# Designing a minibinder for a DUF7674 protein

The target is a DUF7674 domain-containing protein from Bacillales, possibly one domain of the full protein: MDYNNVVQKMLKVIPEVTPLYEKELEWWDEILPHIVFGDVVNPYIIRLLREGNDEQIAKNVFNFLEEMAICSDEKVHEILAVTVLEQLGDDPTILEEARRYMGNETKKISDEVEKGWGR

The starting design is a helical minibinder of 93 residues: KKKKKILKLLKWLARKIIRALERKLANKGKGSTNLTPEEINEFKDQVREILASPEITEEDFERMLRILESLGFNRYYQSFLQRLYDEWEEALQ

In silico complex, binder last:
């Protein structure tokens, strides 16, 4: 996993967001991983956590986030921290639910993000 | 090309920062920051200027860095912003 393939790998985990991804790609005229995660992936994760209807998909998504946290690519870590985990912390109820699925390395980054924002 | 990509990302980051500043105003809770509502609104105005700009200046990166430091800047934001700056500077040369 690296910055160049992280978007395509995430789309395999949640293929149902592909229509929205294609719309965003058309709008931005290039693949911008921060924007894909922020505008396509994050709304899906938040809805998944809010509704609570599919625990296996939630597990698969957060296993992928843990792979992002463990990988050696610093640009992937930036997506996870600046874009994914920053937004998950906007709502304490959503963050509480998200933390139930987080692996250890994802939790460490989430704690750092929450401390940085004073939340 | 490269400048366009960097402008898109910087403006996207600016929108995220505006949301964070609005949360600070709404909560009145000043976790790790001592900013007053007046200072927060001033930062929002500065970030809005970045959103309205058709081009990136070096000052835009400096403003963004100062705002993030005041908000409780984490190392991932520093790394991301430094990378955008380095790419922007290369695109000028």
């Amino acid at each position: 996993m690296d910055y160049n393939n992280v978007v395509q790998k995430m789309l395999k985990v949640i293929p149902e967001v592909t229509p929205l991804y294609e719309k965003e790609l058309e709008w931005w005229d290039e693949i911008l991983p921060h924007i894909v995660f922020g505008d396509v992936v994050n709304p899906y994760i938040i809805r998944l956590l809010r509704e609570g209807n599919d625990e296996q998909i939630a597990k698969n998504v957060f296993n992928f986030l843990e792979e992002m946290a463990i990988c050696s690519d610093e640009k992937v870590h930036e997506i996870l921290a600046v874009t994914v985990l920053e937004q998950l912390g906007d709502d304490p109820t959503i963050l509480e639910e998200a933390r139930r699925y987080m692996g250890n390395e994802t939790k460490k980054i989430s704690d750092e993000v929450e401390k940085g924002w004073g939340r | 090309k490269k400048k366009k990509k960097i402008l898109k990302l910087l403006k996207w980051l600016a929108r995220k920062i505006i949301r964070a500043l609005e949360r600070k105003l709404a909560n009145k809770g000043k976790g790790s920051t001592n900013l007053t509502p007046e200072e927060i609104n001033e930062f929002k105005d500065q970030v809005r200027e970045i959103l309205a700009s058709p081009e990136i200046t070096e000052e835009d990166f400096e403003r963004m860095l100062r705002i993030l430091e005041s908000l409780g800047f984490n190392r991932y934001y520093q790394s991301f912003l430094q990378r955008l700056y380095d790419e922007w500077e290369e695109a000028l040369q």

The site on the target has three neighbouring parts. One runs from Trp27 to Asp39, mixing an acidic loop with the hydrophobic Trp28, Leu32 and Ile35. The second is helical, with Ala81 and Val82 lying among Glu74, Glu78, Glu86 and Asp90. The third runs from Ile109 to Arg119 and includes Trp117. The starting binder covers the site mainly with its helices 1 and 4.

All structures and binding changes described here are computed predictions, not observations. Mutations are always in the binder, and each mutant is built from and compared with the current lead, the best design up to that point.

## The two contact helices

The first mutant combines Lys2Met, Arg23Ser, Tyr77Phe and Ser79Arg, and it outperforms the starting design in silico. In helix 4, Arg79 trades a hydrogen bond with target Glu78 for a salt bridge with target Glu74, a plausible gain on an acidic surface. Phe77 still rests on target Val82 but loses the tyrosine's backbone hydrogen bond there and its contact with target Trp117. Ser23 gives up salt bridges to target Glu86 and Asp90, while position 2 stays out of contact. No single mutation can be credited, and all four pass into the current lead.

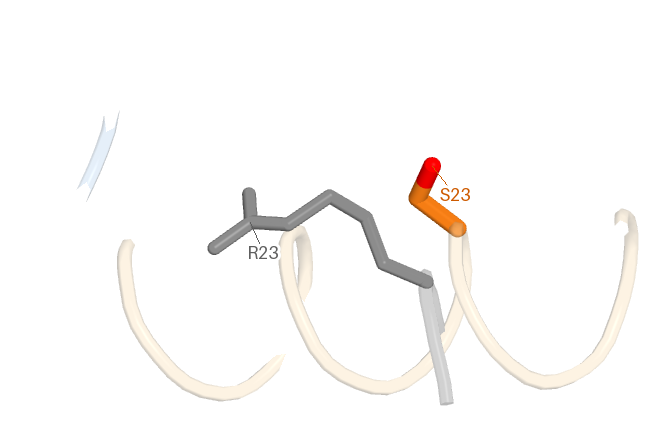
Arg23Ser, with the parent overlaid on the new pose and no target residue near enough to draw; close-ups show old side chains in gray, new ones in orange and target residues in blue. In every panel, a dashed line is a polar contact in that particular model; the text goes by what most predictions agree on, which may be fewer bonds.

Lys8Tyr, in helix 1, is expected to give a weaker binder. The tyrosine keeps contact with target Trp28, reaches Ile35 and hydrogen-bonds to Asp39, but the lysine's bond to the Trp28 backbone disappears. The pose also shifts, taking binder Trp12 off target His34 and Ile35, which may outweigh the local gains.

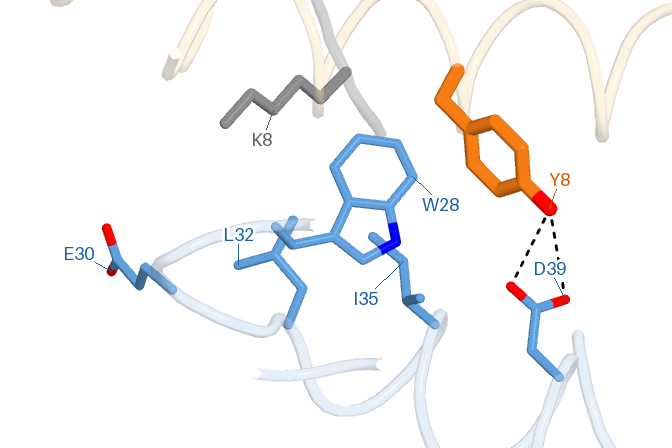
Lys8Tyr beside target Trp28, Ile35 and Asp39.

## Helix 4 and the loop before it

Asn74Ala scores far below the current lead. This loop residue only grazes target Glu112 and Val113, whether asparagine or alanine. Binder Tyr76 loses target His77 while binder Phe77 gains target Glu86, but such small changes do not explain so large a drop.

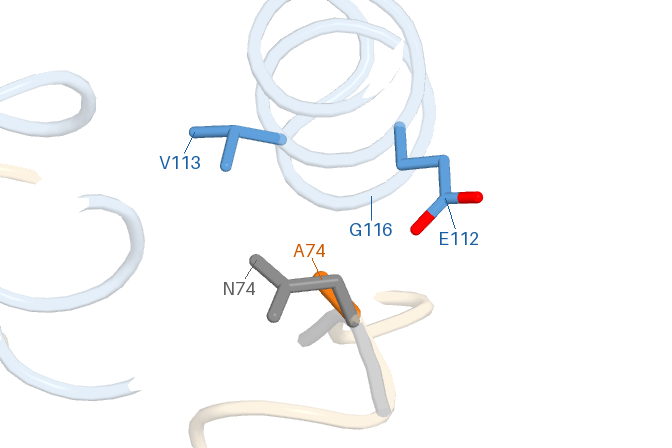
Asn74Ala near target Glu112, Val113 and Gly116.

With Leu21Ile, Lys24Ile, Asn74Gln and Phe80Ile together, the predicted effect is negative. Contact with target Trp117 passes from position 21 to 24, and the longer Gln74 hydrogen-bonds to the backbone of target Gly116. Ile80 keeps target Val82 but exchanges His34 for Glu78, and binder Leu9 leaves target Ile35. Thinner packing around target His34 and Ile35 is one possible cause.

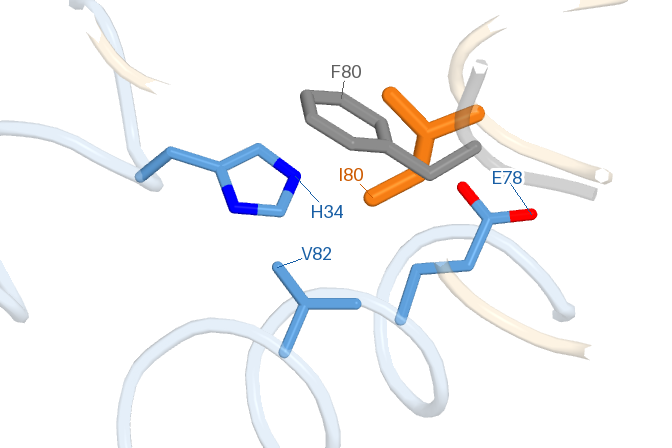
Phe80Ile with target His34, Glu78 and Val82.

The mutant carrying Asn34Thr, Tyr76Asn and Arg83Tyr ranks far lower, and the model cannot place it reliably on the target. In the current lead, Tyr76 lies against target His77, Ala81 and Ile109 and hydrogen-bonds to Glu112, while Arg83 pairs with target Glu78. Position 34 has no lasting contact. A small, polar asparagine probably cannot cover the patch that the ring fills, though its share of the loss is unknown.

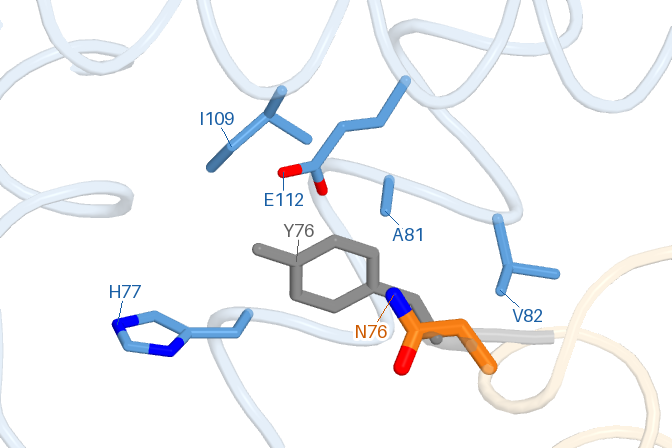
Tyr76Asn with target His77, Ala81, Ile109 and Glu112.

## The start of helix 1

Lys5Asn underperforms in silico. The long lysine lies along target Glu30 and Leu32, whereas asparagine touches only Trp28. The shorter side chain seems to cover this loop less well, and asparagine is also a poorer helix former.

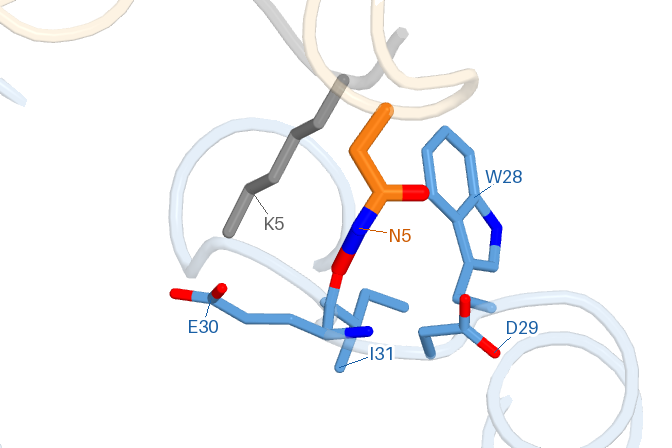
Lys5Asn near target Trp28, Asp29 and Glu30, with the parent overlaid on the new pose.

Combining Lys5Pro, Trp12Asn, Phe77Thr and Phe80Ile has a strongly negative predicted effect, and no dependable complex emerges. In the current lead, Trp12 spans target His34, Ile35, Gly38, Asp39 and Thr83, and both phenylalanines press on target Val82. The mutant removes three aromatic rings and puts proline into a helix, any of which could be costly.

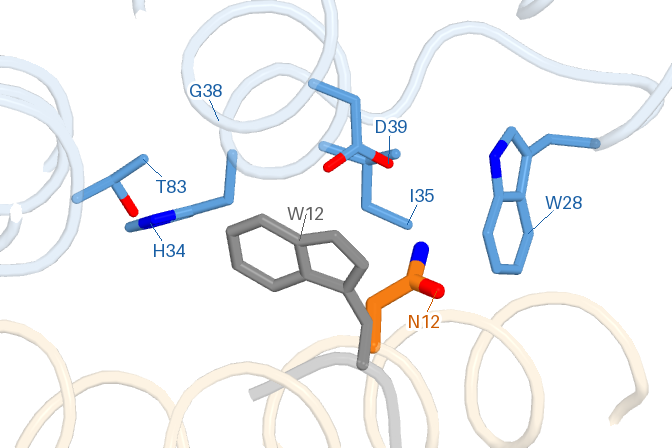
Trp12Asn with target His34, Ile35, Asp39 and Thr83, the mutant overlaid on its parent's pose.

Lys5Glu, Lys8Tyr and Arg83Asp together score above the current lead. In a shifted pose, Glu5 lies against target Trp28, Glu30, Leu32 and Ile35 and hydrogen-bonds to the backbone of Asp29 and Glu30. Tyr8 again meets target Trp28, Ile35 and Asp39, and binder Lys3 and Lys4 now engage the same region. These gains apparently offset the packing lost by binder Trp12 and the change at position 83, where a salt bridge to target Glu78 becomes a pairing of like charges. All three mutations are kept. Since Tyr8 scored lower alone, its value appears to depend on its partners.

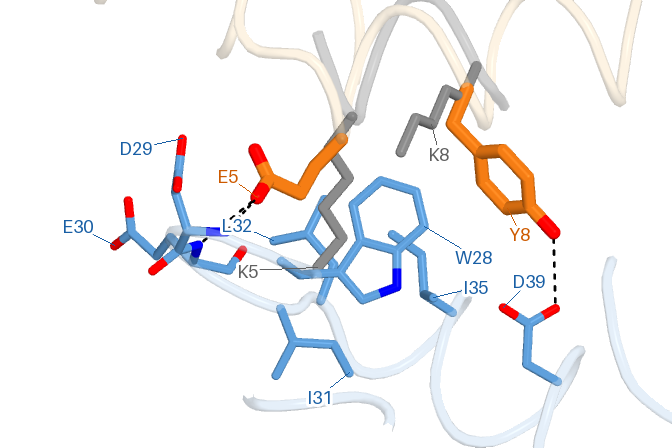
Lys5Glu and Lys8Tyr with target Trp28, Asp29, Glu30, Leu32, Ile35 and Asp39, the parent overlaid on the new pose.

## Around target Trp117

Ser23Arg, which restores the starting residue, is expected to give a stronger binder. Serine makes no lasting contact, but arginine lies against target Trp117 and Arg119 and hydrogen-bonds to the Trp117 backbone. Binder Ile17 also gains contact with that tryptophan. The arginine's original salt bridges do not return, so the benefit probably comes from reach and packing, despite the positive Arg119 nearby. This mutant becomes the current lead.

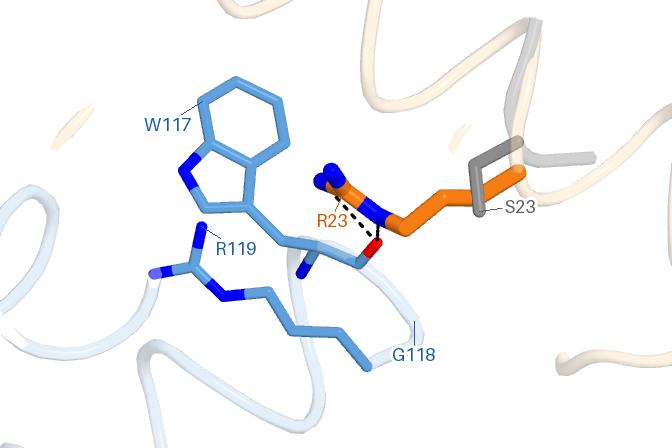
Ser23Arg beside target Trp117, Gly118 and Arg119.

The pair Leu7Lys and Phe73Gln ranks higher and is carried forward. Position 7 is out of contact before and after, and loop position 73 actually loses its packing on target Gly116 and Trp117. Binder Leu9 gains target Leu32, but the contacts offer no clear explanation for the improvement.

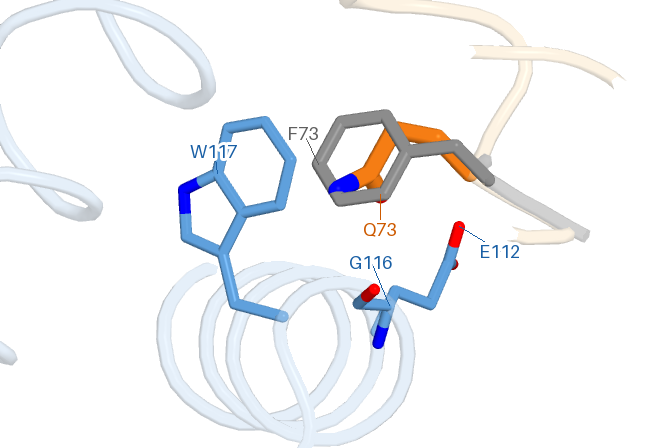
Phe73Gln near target Glu112, Gly116 and Trp117.

Leu68Lys, Leu71Glu, Arg75Ile and Tyr76Arg produce a mutant that scores far below the current lead, with its placement left uncertain. Charges replace two helix 3 leucines, one packed against target Trp117 and one brushing it. Ile75 cannot reproduce the salt bridge to target Glu112, and the ring that covered target His77, Ala81 and Ile109 is gone. The likely lesson is that these hydrophobic patches suit charged partners poorly.

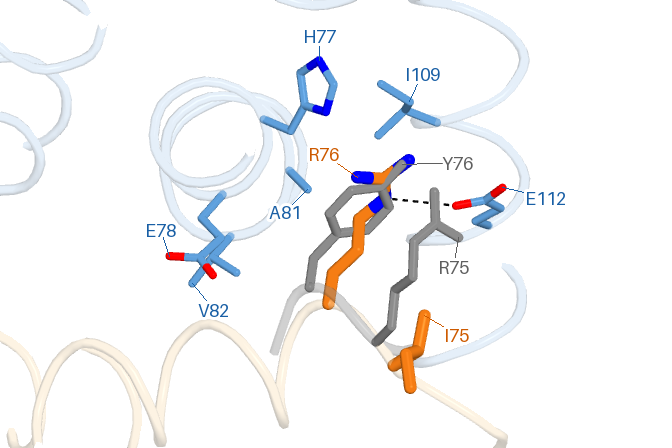
Tyr76Arg and Arg75Ile with target His77, Ala81, Ile109 and Glu112.

## Along helix 1

The mutant with Glu5Lys, Arg23His, Gly72Asn and Arg79Asn is expected to be a much weaker binder. Lys5 retains only target Leu32 from the glutamate's network, and His23 loses target Trp117. Asn79 gives up the salt bridge to target Glu74. Asn72 does reach target Gly116 and Trp117, but this apparently cannot make up for losses across the whole site.

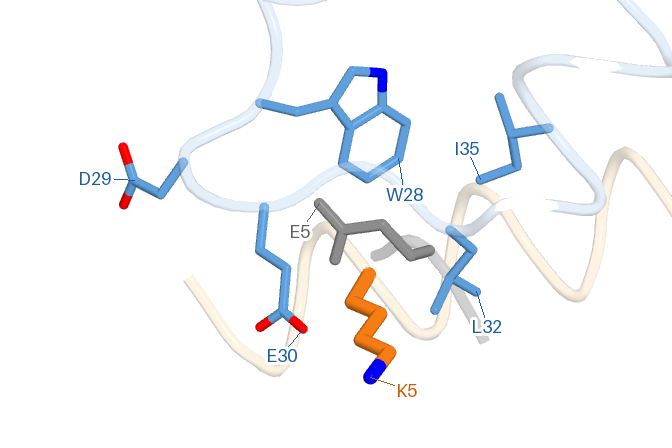
Glu5Lys with target Trp28, Asp29, Glu30, Leu32 and Ile35.

Glu5Arg, Tyr8Phe, Leu9Ile and Phe80Leu together underperform by a wide margin in silico. Arg5 forms a salt bridge with target Glu30 but lacks the glutamate's backbone hydrogen bonds. Phe8 has no hydroxyl for target Asp39, and Ile9 loses the leucine's hold on target Leu32, His34 and Ile35. Leu80 preserves the old contacts, so the damage more likely lies in helix 1, where opposite charge seems a poor substitute for close fit.

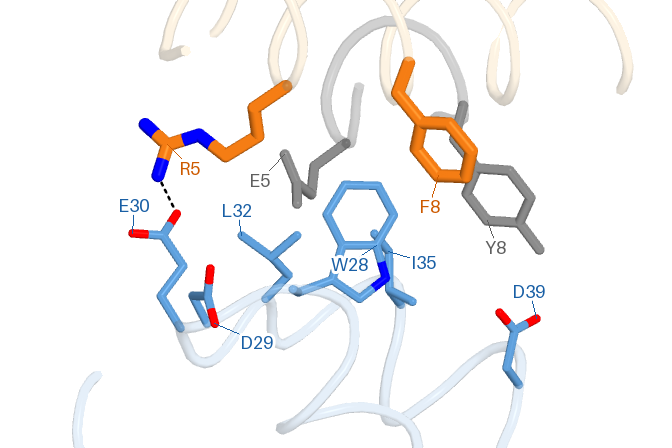
Glu5Arg and Tyr8Phe with target Trp28, Glu30, Leu32, Ile35 and Asp39.

For Ile17Thr, the predicted effect is negative. Isoleucine packs against target Trp117, while the smaller, more polar threonine hardly reaches it. With nothing else mutated, this suggests that hydrophobic bulk here helps cover the tryptophan.

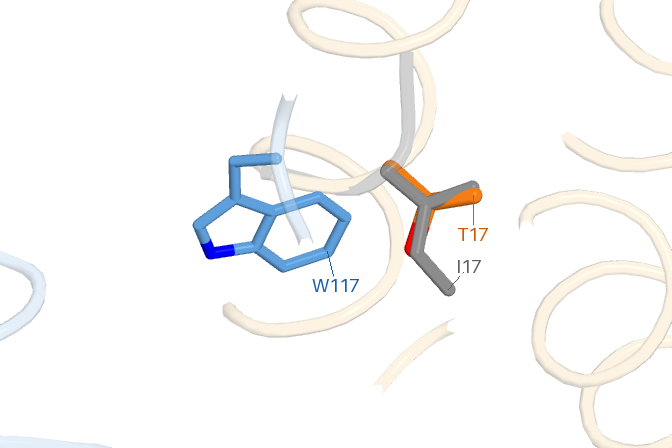
Ile17Thr beside target Trp117.

## Loops and the edges of the interface

Ser32Pro, Asn74Ala and Glu89Arg leave the ranking essentially unchanged, and the current lead stays. Positions 32 and 89 make no lasting contact. Ala74 replaces a hydrogen bond to the backbone of target Glu112 with simple packing on that residue. The large penalty predicted earlier for Asn74Ala therefore seems to depend on the surrounding sequence.

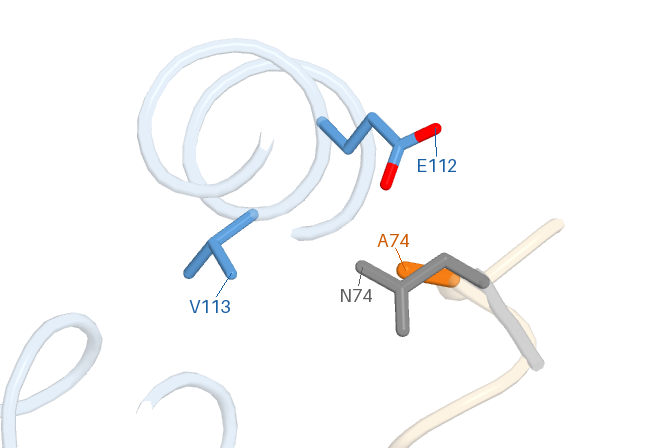
Asn74Ala near target Glu112 and Val113.

The combination of Glu5Leu, Tyr8Lys, Phe77Asp and Asp83Arg ranks far lower. The pose shifts, Leu5 only skims target Glu30, and Lys8 keeps only target Trp28. Phe77 had been nestled among target Val82, Glu86, Val113 and Trp117; aspartate loses that packing and brings negative charge close to Glu86. Arg83 regains its salt bridge with target Glu78, which is not enough to rescue the mutant.

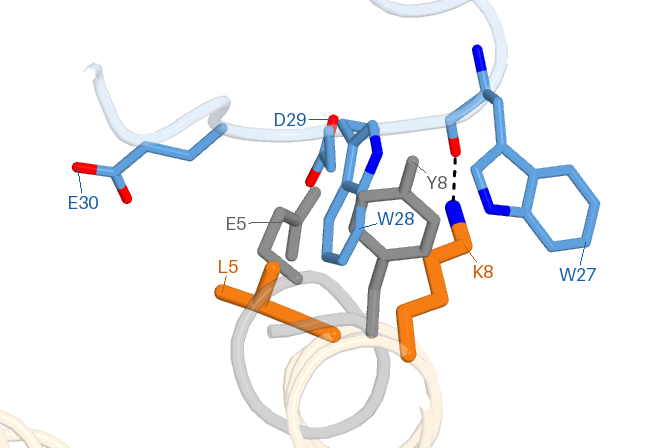
Glu5Leu and Tyr8Lys near target Trp27, Trp28, Asp29 and Glu30, with the parent overlaid on the new pose.

Lys1Ser, Ile18Leu and Ile40Leu score about level with the current lead and are not adopted. Ser1 just brushes target Asp29, and the other two are conservative swaps with no lasting target contact. A new salt bridge from binder Arg19 to target Asp90 brings no evident advantage.

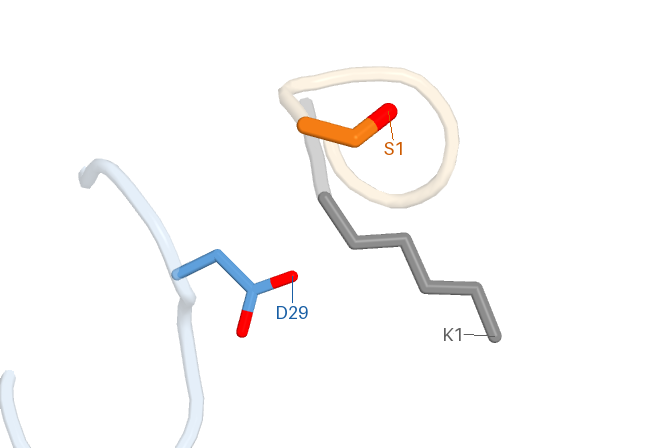
Lys1Ser near target Asp29.

Gln73Ala has a roughly neutral predicted effect, so glutamine remains. Alanine gains contact with target Trp117 while binder Leu13 and Ile17 lose theirs, and the changes may simply cancel.

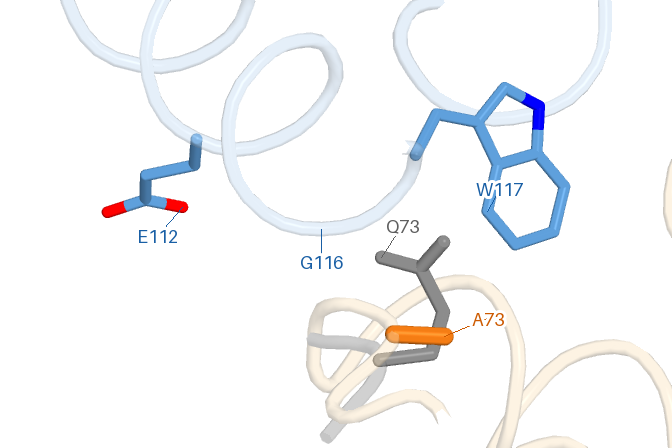
Gln73Ala near target Glu112, Gly116 and Trp117.

## What the target wants

The best design overall is the lead established by Leu7Lys and Phe73Gln. It also carries Lys2Met, Lys5Glu, Lys8Tyr, Tyr77Phe, Ser79Arg and Arg83Asp, with Arg23 restored. It scores far above the starting design, and its interface is modelled with confidence.

Its sequence is: KMKKEIKYLLKWLARKIIRALERKLANKGKGSTNLTPEEINEFKDQVREILASPEITEEDFERMLRILESLGQNRYFQRFLQDLYDEWEEALQ

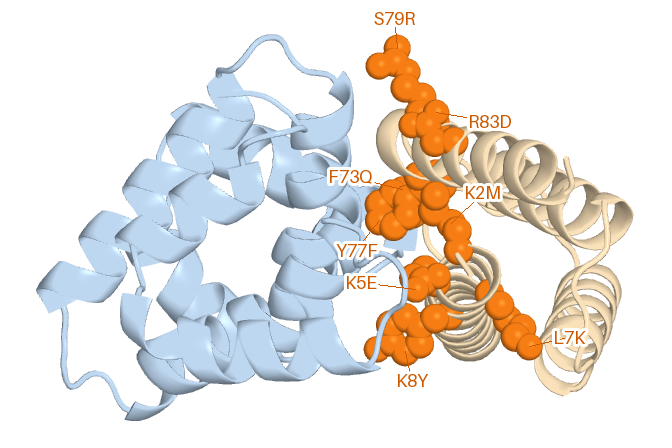
The final complex, with the target pale blue, the binder pale orange and side chains that differ from the start as orange spheres.

At the start of helix 1, the predictions favor a group of residues that work together. Glu5 hydrogen-bonds to the backbone of the target's acidic loop, Tyr8 reaches target Trp28 and Asp39, and Leu9 packs on target Leu32, His34 and Ile35. Around target Trp117, they favor hydrophobic cover from binder Leu13, Ile17 and Leu68, with a long arginine at position 23. Single mutations support positions 17 and 23 most directly.

In the middle of the site, the favored design sets aromatic rings at positions 12, 77 and 80 against target Val82, and Tyr76 against target His77, Ala81 and Ile109. Binder Arg75 and Arg79 flank these rings, pairing with target Glu112 and Glu74. The evidence here comes from combined mutations, so individual contributions remain uncertain.

The predictions argue against small polar or charged replacements for those rings, against threonine at position 17, and against choosing residues by charge alone. Although the site is acidic, mutants that trade Glu5 for lysine or arginine, along with other changes, rank far lower. What the model appears to reward is close packing on the target's hydrophobic patches, supported by well-placed hydrogen bonds.